# Minibinder design against VSK-tox1

Target, VSK-tox1: MIYAIVGRPRSGKSYESVVYHIIPAIQSGRKVITNIPLRIPMFEKVFGESAKYLIKVIDAQFTEYGSMNRPFSKVEHYLDDWRDRARIEPLLYVIDEAHMVIPTRLGDPKRLEFYSMHGHYGIDIIILTQNLRKIHADIRATMIR

Starting minibinder: MEEFRELLEDFPGPPSEEEVENVLSGRFEYVIEDLSPEEARRFRERGKRKAESALRRWRRYRRRR

Predicted complex (target, then binder):
Amino acid sequence: MIYAIVGRPRSGKSYESVVYHIIPAIQSGRKVITNIPLRIPMFEKVFGESAKYLIKVIDAQFTEYGSMNRPFSKVEHYLDDWRDRARIEPLLYVIDEAHMVIPTRLGDPKRLEFYSMHGHYGIDIIILTQNLRKIHADIRATMIR
Amino acid sequence: MEEFRELLEDFPGPPSEEEVENVLSGRFEYVIEDLSPEEARRFRERGKRKAESALRRWRRYRRRR
Repeated sequence: MIYAIVGRPRSGKSYESVVYHIIPAIQSGRKVITNIPLRIPMFEKVFGESAKYLIKVIDAQFTEYGSMNRPFSKVEHYLDDWRDRARIEPLLYVIDEAHMVIPTRLGDPKRLEFYSMHGHYGIDIIILTQNLRKIHADIRATMIR
Repeated sequence: MEEFRELLEDFPGPPSEEEVENVLSGRFEYVIEDLSPEEARRFRERGKRKAESALRRWRRYRRRR
């Protein structure tokens, strides 16, 4: 399943997704991959030491040329063992600032494939954005059908 | 209200007053597979129900501190 949570900047979209989607997923044993800066030690304290293995936070990265890559701006940021593990428990991706990652002029077909083919991979995707019209049309179409 | 703010602070970090109010009231648009606004509210309520046991564990943790 893929869906969007839409709201103004600093309206609390990330908090909404954490409380009602990420936290229940961690308690049920689902792996979460996100660019939200989750407080992993707090999850360990509440849900047990093993919770750290269910959380992968994608941070900004420097290239070898010194520029900075946004989280989820490259296909490598999406790669995990999800193609092998999705059959057991669906992975949950929570993509904050999605309009910066999958804009209308996205020229990366492998990233577009990830969003359009999520059902074949057995993964769930939540995108957070201030404006759905800033999201690539092919990805919007997967939520409207 | 104060408990809910503390919940938000514990997991990603300190929220503004507007952020707390919006999450409590559900003032977000969920865009899902041609769901009506009413159907989207029910979907959100499902997420809240799934979170109840997690919130109980968090409350238990807080009492032990």

All structures and binding effects here were computational predictions, not experimental measurements.

## Candidate 1

Following F4W, N22T, V23I and E33Y, the predicted complex was far less stable. Binder N22 had hydrogen-bonded to the backbone of target S11, and E33 had paired with the backbone of target M143. The variant could not be placed reliably, leaving the cause unclear.

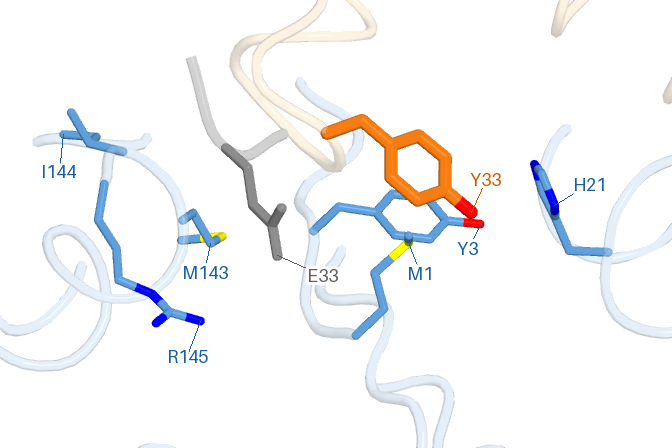
E33Y overlaid on the earlier pose near target M143 and R145, with the old side chain gray, the new one orange and target residues blue. In every panel, a dashed line is a polar contact in that particular model; some don't hold up in repeat predictions, and the text doesn't count them.

## Candidate 2

For F11N, E33K and D34Y, the model expected binding to fall sharply and gave no dependable pose. Binder F11, in helix 1, had rested against target I23, M42, F43, V46 and F47. A small polar asparagine probably suited that hydrophobic patch poorly.

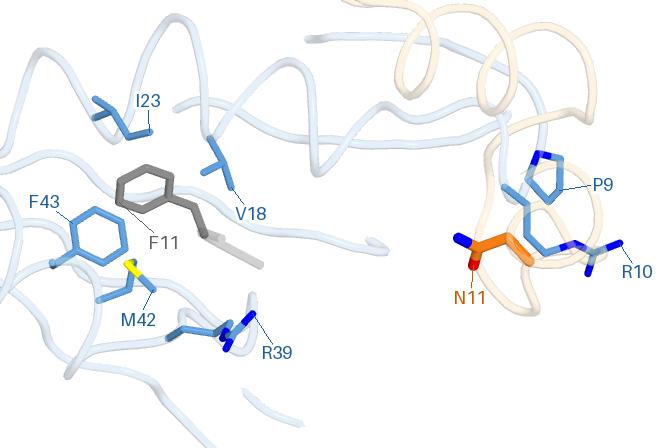
F11N overlaid on the earlier pose near target I23, M42 and F43.

## Candidate 3

F4L, F28H, K50R and S53E moved predicted binding upward. In the binder loop before the strand, H28 kept most of the phenylalanine's packing and added hydrogen bonds to target S11 and E16, plausibly a better match for this polar site. Binder L4 reached target V19 and R50 settled against target P24, while position 53 lost its hydrogen bond to target Q27. All four mutations entered the working design, their separate effects unknown.

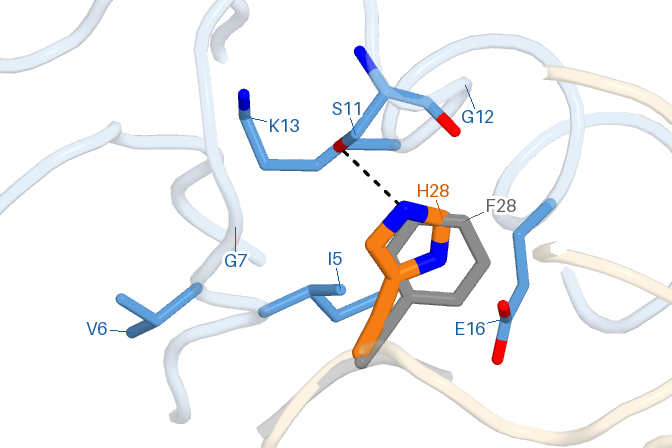
F28H beside target S11, G12, K13 and E16.

## Candidate 4

In the presence of F11I, P12E, A51V and R57Y, predicted binding appeared greatly diminished. Binder I11 left the hydrophobic patch for target V18, P37 and L38, and E12 sat near target D96, where like charges would repel. In helix 3, V51 made no lasting contact, and Y57 lacked the arginine's hydrogen bonds to the backbone of target V46 and F47.

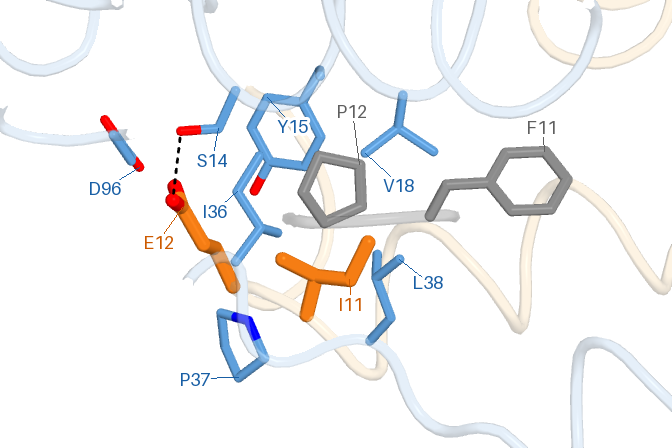
F11I and P12E near target V18, P37 and D96, with the old binder overlaid on the new pose.

## Candidate 5

L7F, E29R and R42A left the modelled complex much less stable. Binder F7 moved from target V19 into the patch F11 had occupied and took over its backbone hydrogen bond with target R39, suggesting that helix 1 had shifted. Binder R29 still paired with target V6, and position 42 remained off the interface.

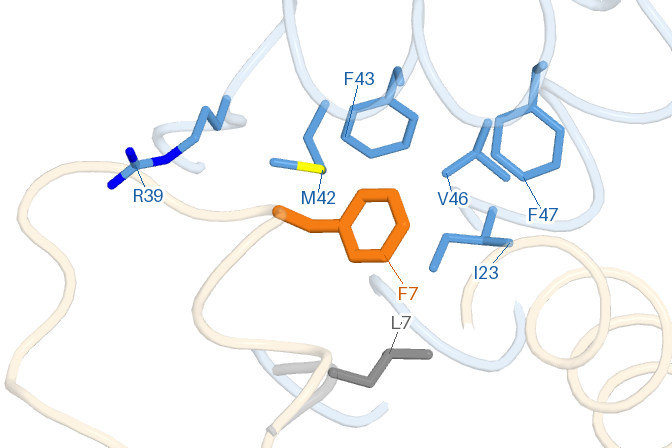
L7F near target I23, R39 and F43, with the old binder overlaid on the new pose.

## Candidate 6

For F11W, H28Q, R50I and W58Y, binding was expected to drop steeply. Tryptophan may have been too large for the F11 site, but the binder's contacts with target S11, P24 and V46 were also at stake. No trustworthy pose emerged to distinguish these possibilities.

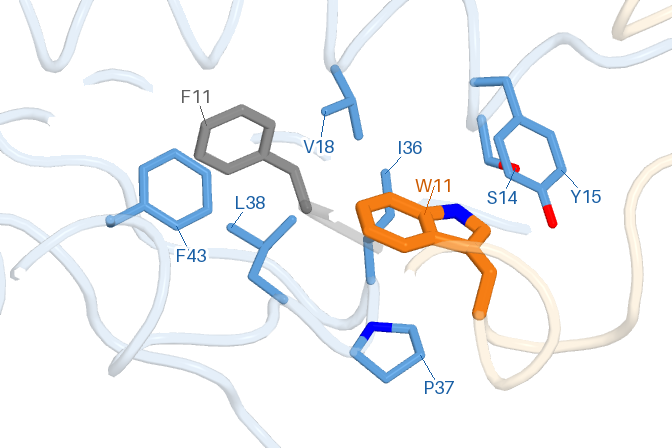
F11W overlaid on the earlier pose near target V18, L38 and F43.

## Candidate 7

P12L, V23I and A51G moved predicted binding in neither direction. Binder L12 stayed on target Y15 and traded V18 for I36 and P37, while I23 kept the valine's contacts. Binder G51 only grazed the target, so gains and losses may have cancelled. The working design stayed unchanged.

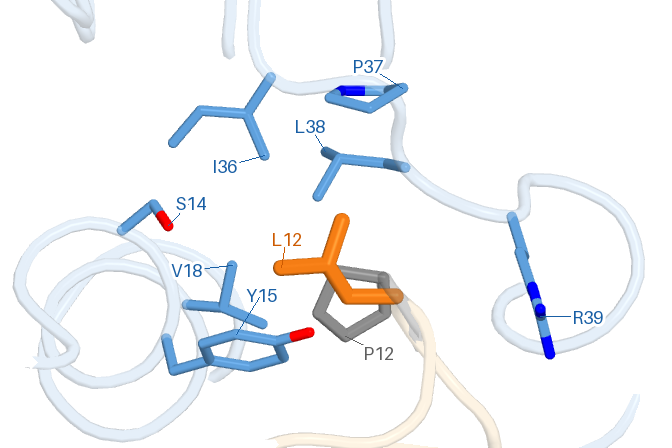
P12L beside target Y15, I36 and P37.

## Candidate 8

With F11V, G13F and Y30R, predicted binding appeared far weaker, and the pose was uncertain. Valine offered less surface to the hydrophobic patch, and phenylalanine may have strained the binder loop whose backbone bonded to target Y15. Arginine replaced a strand tyrosine that had covered target Y3 and I5 and hydrogen-bonded to E16 and H21.

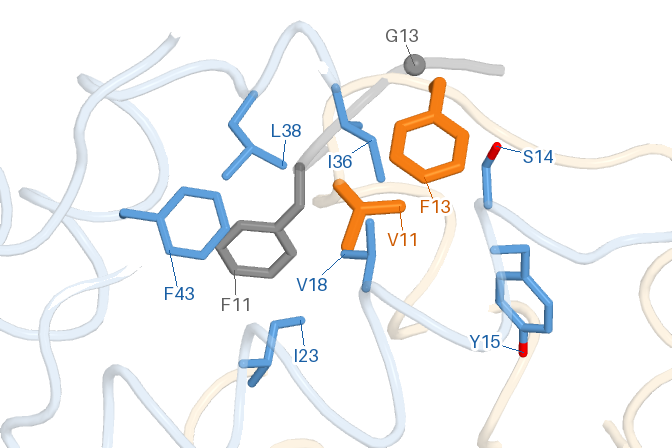
F11V and G13F near target Y15, V18 and F43.

## Candidate 9

Following D10E, V31E, I32F and E53S, predicted stability was much lower, with no reliable placement of the binder. Binder V31 had paired with target A4 and touched L132, a nonpolar setting likely to disfavor glutamate. The larger F32 might also have crowded target M1 and Y3.

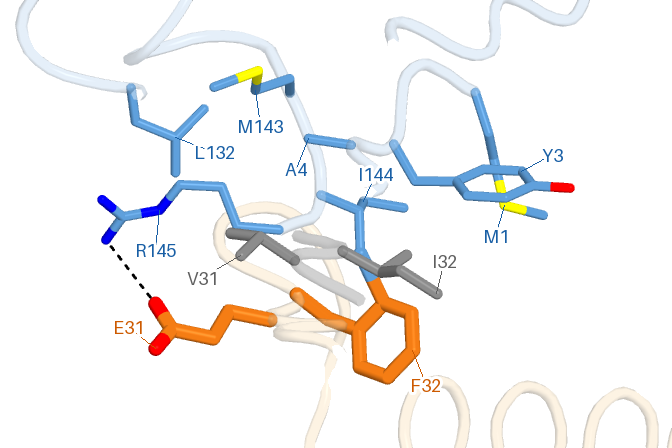
V31E and I32F near target Y3, A4 and L132.

## Candidate 10

For P12L, S25E and E53K, the model expected binding to rise. Binder L12 reached target S14, Y15, I36 and P37, whereas E25 had no lasting contact and K53 only brushed target Q27. Leucine's longer reach may have helped, but P12L had brought no net gain in candidate 7, so the accompanying mutations probably mattered. All three joined the working design.

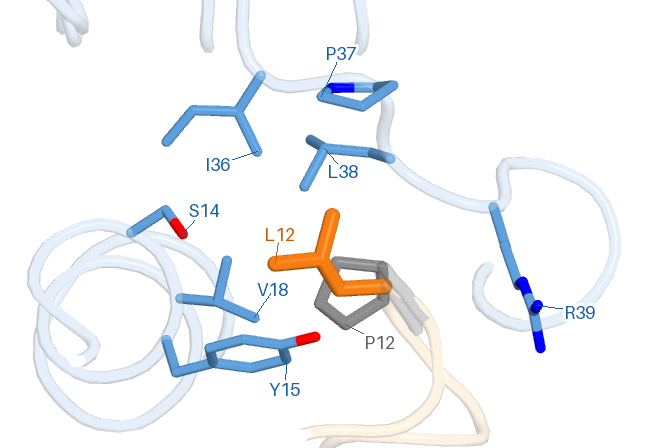
P12L beside target S14, Y15, I36 and P37.

## Candidate 11

L7F, E29R and K53E sent predicted binding downward. Binder F7 stayed on target V19 this time and added I23, but L4 lost V19, and binder R57 lost its hydrogen bond to target V46. R29 kept its backbone pairing and E53 remained peripheral, so the contacts singled out no cause.

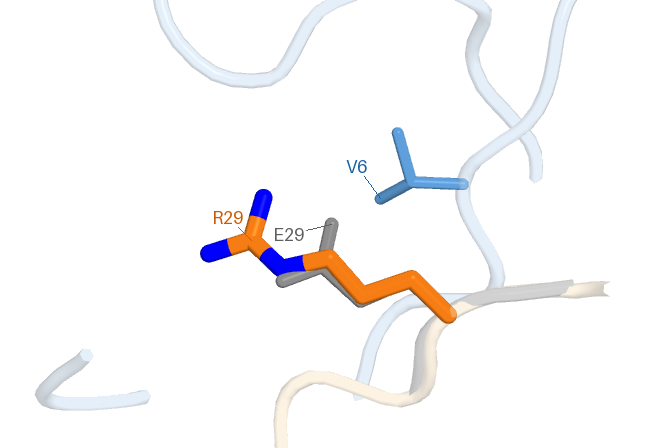
E29R beside target V6.

## Candidate 12

In the presence of D10Y, L12Q, G13W and V23K, modelled binding appeared greatly reduced, and no pose was convincing. Binder V23, in helix 2, had nestled against target Y15, E16 and Y20, perhaps too confined a site for lysine. The mutations at binder positions 12 and 13 could also have disturbed the hold on target Y15.

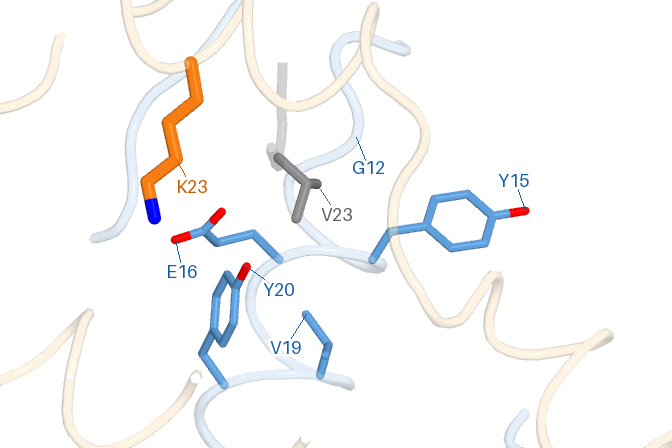
V23K overlaid on the earlier pose near target Y15, E16 and Y20.

## Candidate 13

After L12Q, E19Q, I32W and A54M, the computed complex was far less stable. Binder Q12 hydrogen-bonded to target S14 but gave up I36 and P37, and M54 left target Q27 and F47 for V19. Binder L4 moved to target V46 and F47 as L7 and L8 lost contacts. This apparent rearrangement probably outweighed the new hydrogen bonds.

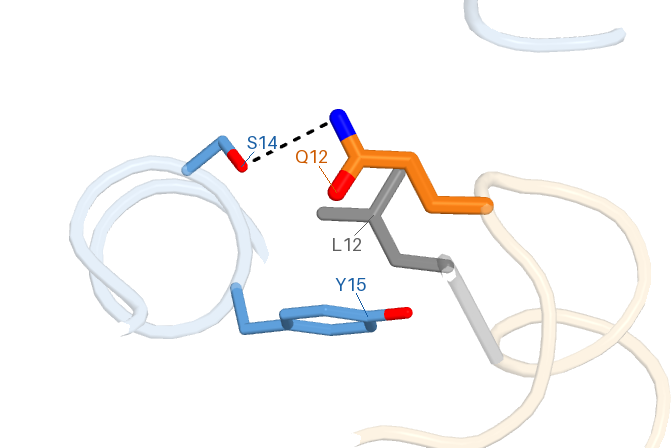
L12Q beside target S14 and Y15, with the old binder overlaid on the new pose.

## Candidate 14

For H28F, K53E and R56E, the model expected binding to hold. Binder F28 filled the same site without the histidine's hydrogen bonds, E53 gained one to target Q27, and E56 stayed off the interface. Histidine therefore seemed dispensable in this combination, though the working design kept it.

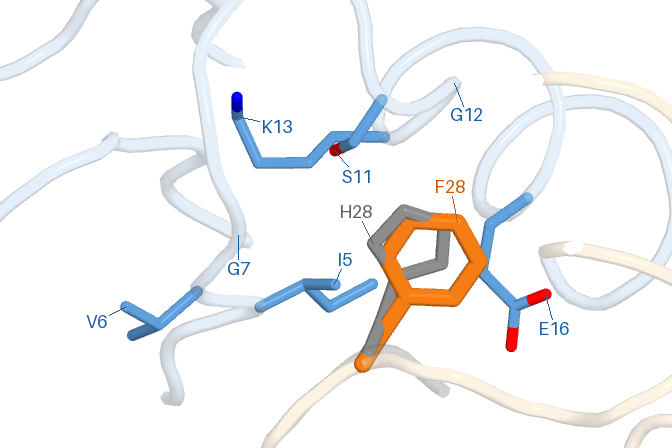
H28F beside target I5, S11, K13 and E16.

## Candidate 15

P14T, K48E and A51G shifted predicted binding downward. Each new residue kept its predecessor's contacts, but binder G13 lost its hydrogen bond to target Y15, and binder R44 its salt bridge with target E16. Removing proline and adding glycine may have loosened the loop and helix 3.

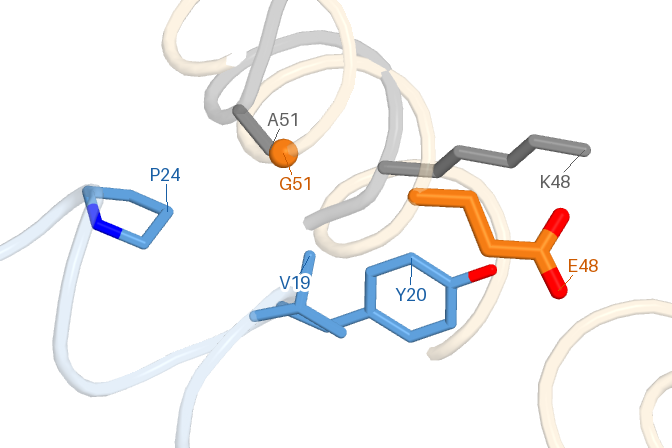
A51G and K48E near target V19, Y20 and P24.

## Candidate 16

With E19D, A51G and Y61R, predicted binding appeared much diminished. The shorter binder D19 hydrogen-bonded to target G12 but no longer reached R10 or S11. Binder R61 bonded to the backbone of target V46 but lost the tyrosine's contact with M42 and K45. Lost packing was a likelier cause than A51G, which candidate 7 had tolerated.

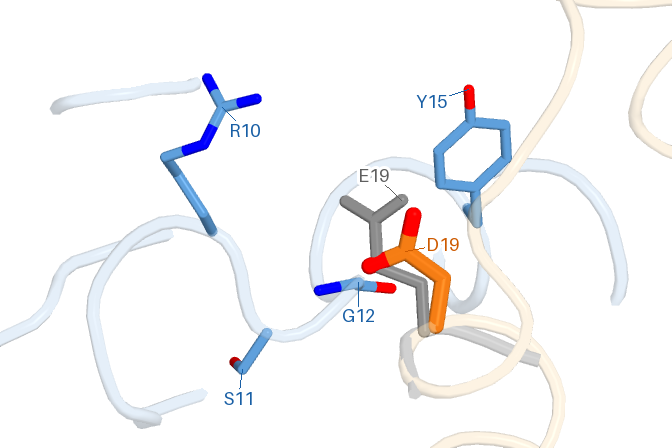
E19D beside target R10, S11, G12 and Y15.

## Candidate 17

Following E18R, I32G and W58R, the complex was predicted to be far less stable. Binder position 18 lost its salt bridge with target R8, as expected from a charge reversal. Binder G32 and R58 scarcely reached target Y3 and V46, respectively, which the hydrophobic originals had covered.

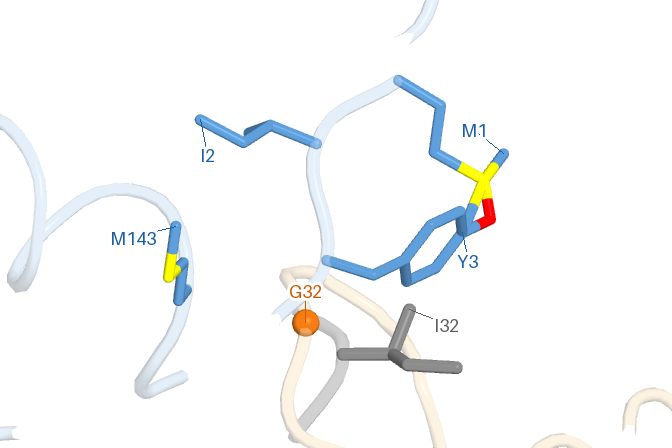
I32G near target I2, Y3 and M143.

## Candidate 18

For I32V, E33D and A51F, binding was expected to fall a long way. Binder V32 still met target Y3, while the shorter D33 kept target M143 but lost R145. Binder F51 pressed against target V19 and L7 lost that contact, suggesting that the ring had displaced helix 1.

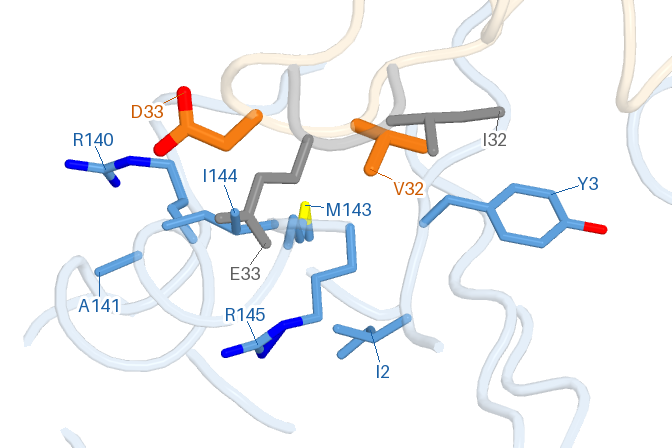
E33D and I32V near target Y3, M143 and R145.

## The final design

Candidate 10 was the best overall, with far better predicted binding than the start. It carried F4L, P12L, S25E, F28H, K50R and S53K.

Final sequence: MEELRELLEDFLGPPSEEEVENVLEGRHEYVIEDLSPEEARRFRERGKRRAEKALRRWRRYRRRR

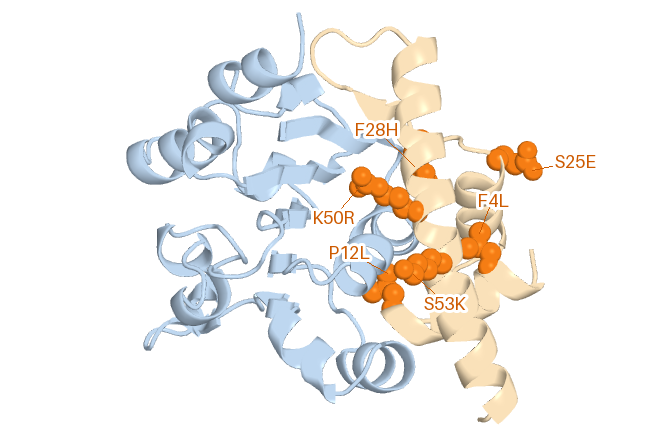
The final complex, with the target pale blue, the binder pale orange and the mutated side chains as orange spheres.

## What the target wanted

The predictions favored phenylalanine at binder position 11, against target I23, M42, F43, V46 and F47, with leucines at 4, 7, 8 and 12 around target Y15 and V19. Every candidate that replaced F11 fared far worse, although mutations were never tested singly.

They also favored a binder strand paired with target A4 and V6, carrying tyrosine at 30 and hydrophobic residues at 31 and 32, with histidine or phenylalanine just before it at 28. Glutamates at binder 18, 19 and 33 met target R8, R10 and R145, respectively, and position 23 accepted valine or isoleucine. In helix 3, the preference was for small residues at 51 and 54, arginine at 57, and aromatics at 58 and 61 over target V46.

The patterns to avoid, on these predictions, were bulk at binder 7, 13 and 51, polar residues at 11, 12 and 31, shortened or reversed acidic side chains at 18, 19 and 33, and trading broad nonpolar contact for an isolated hydrogen bond.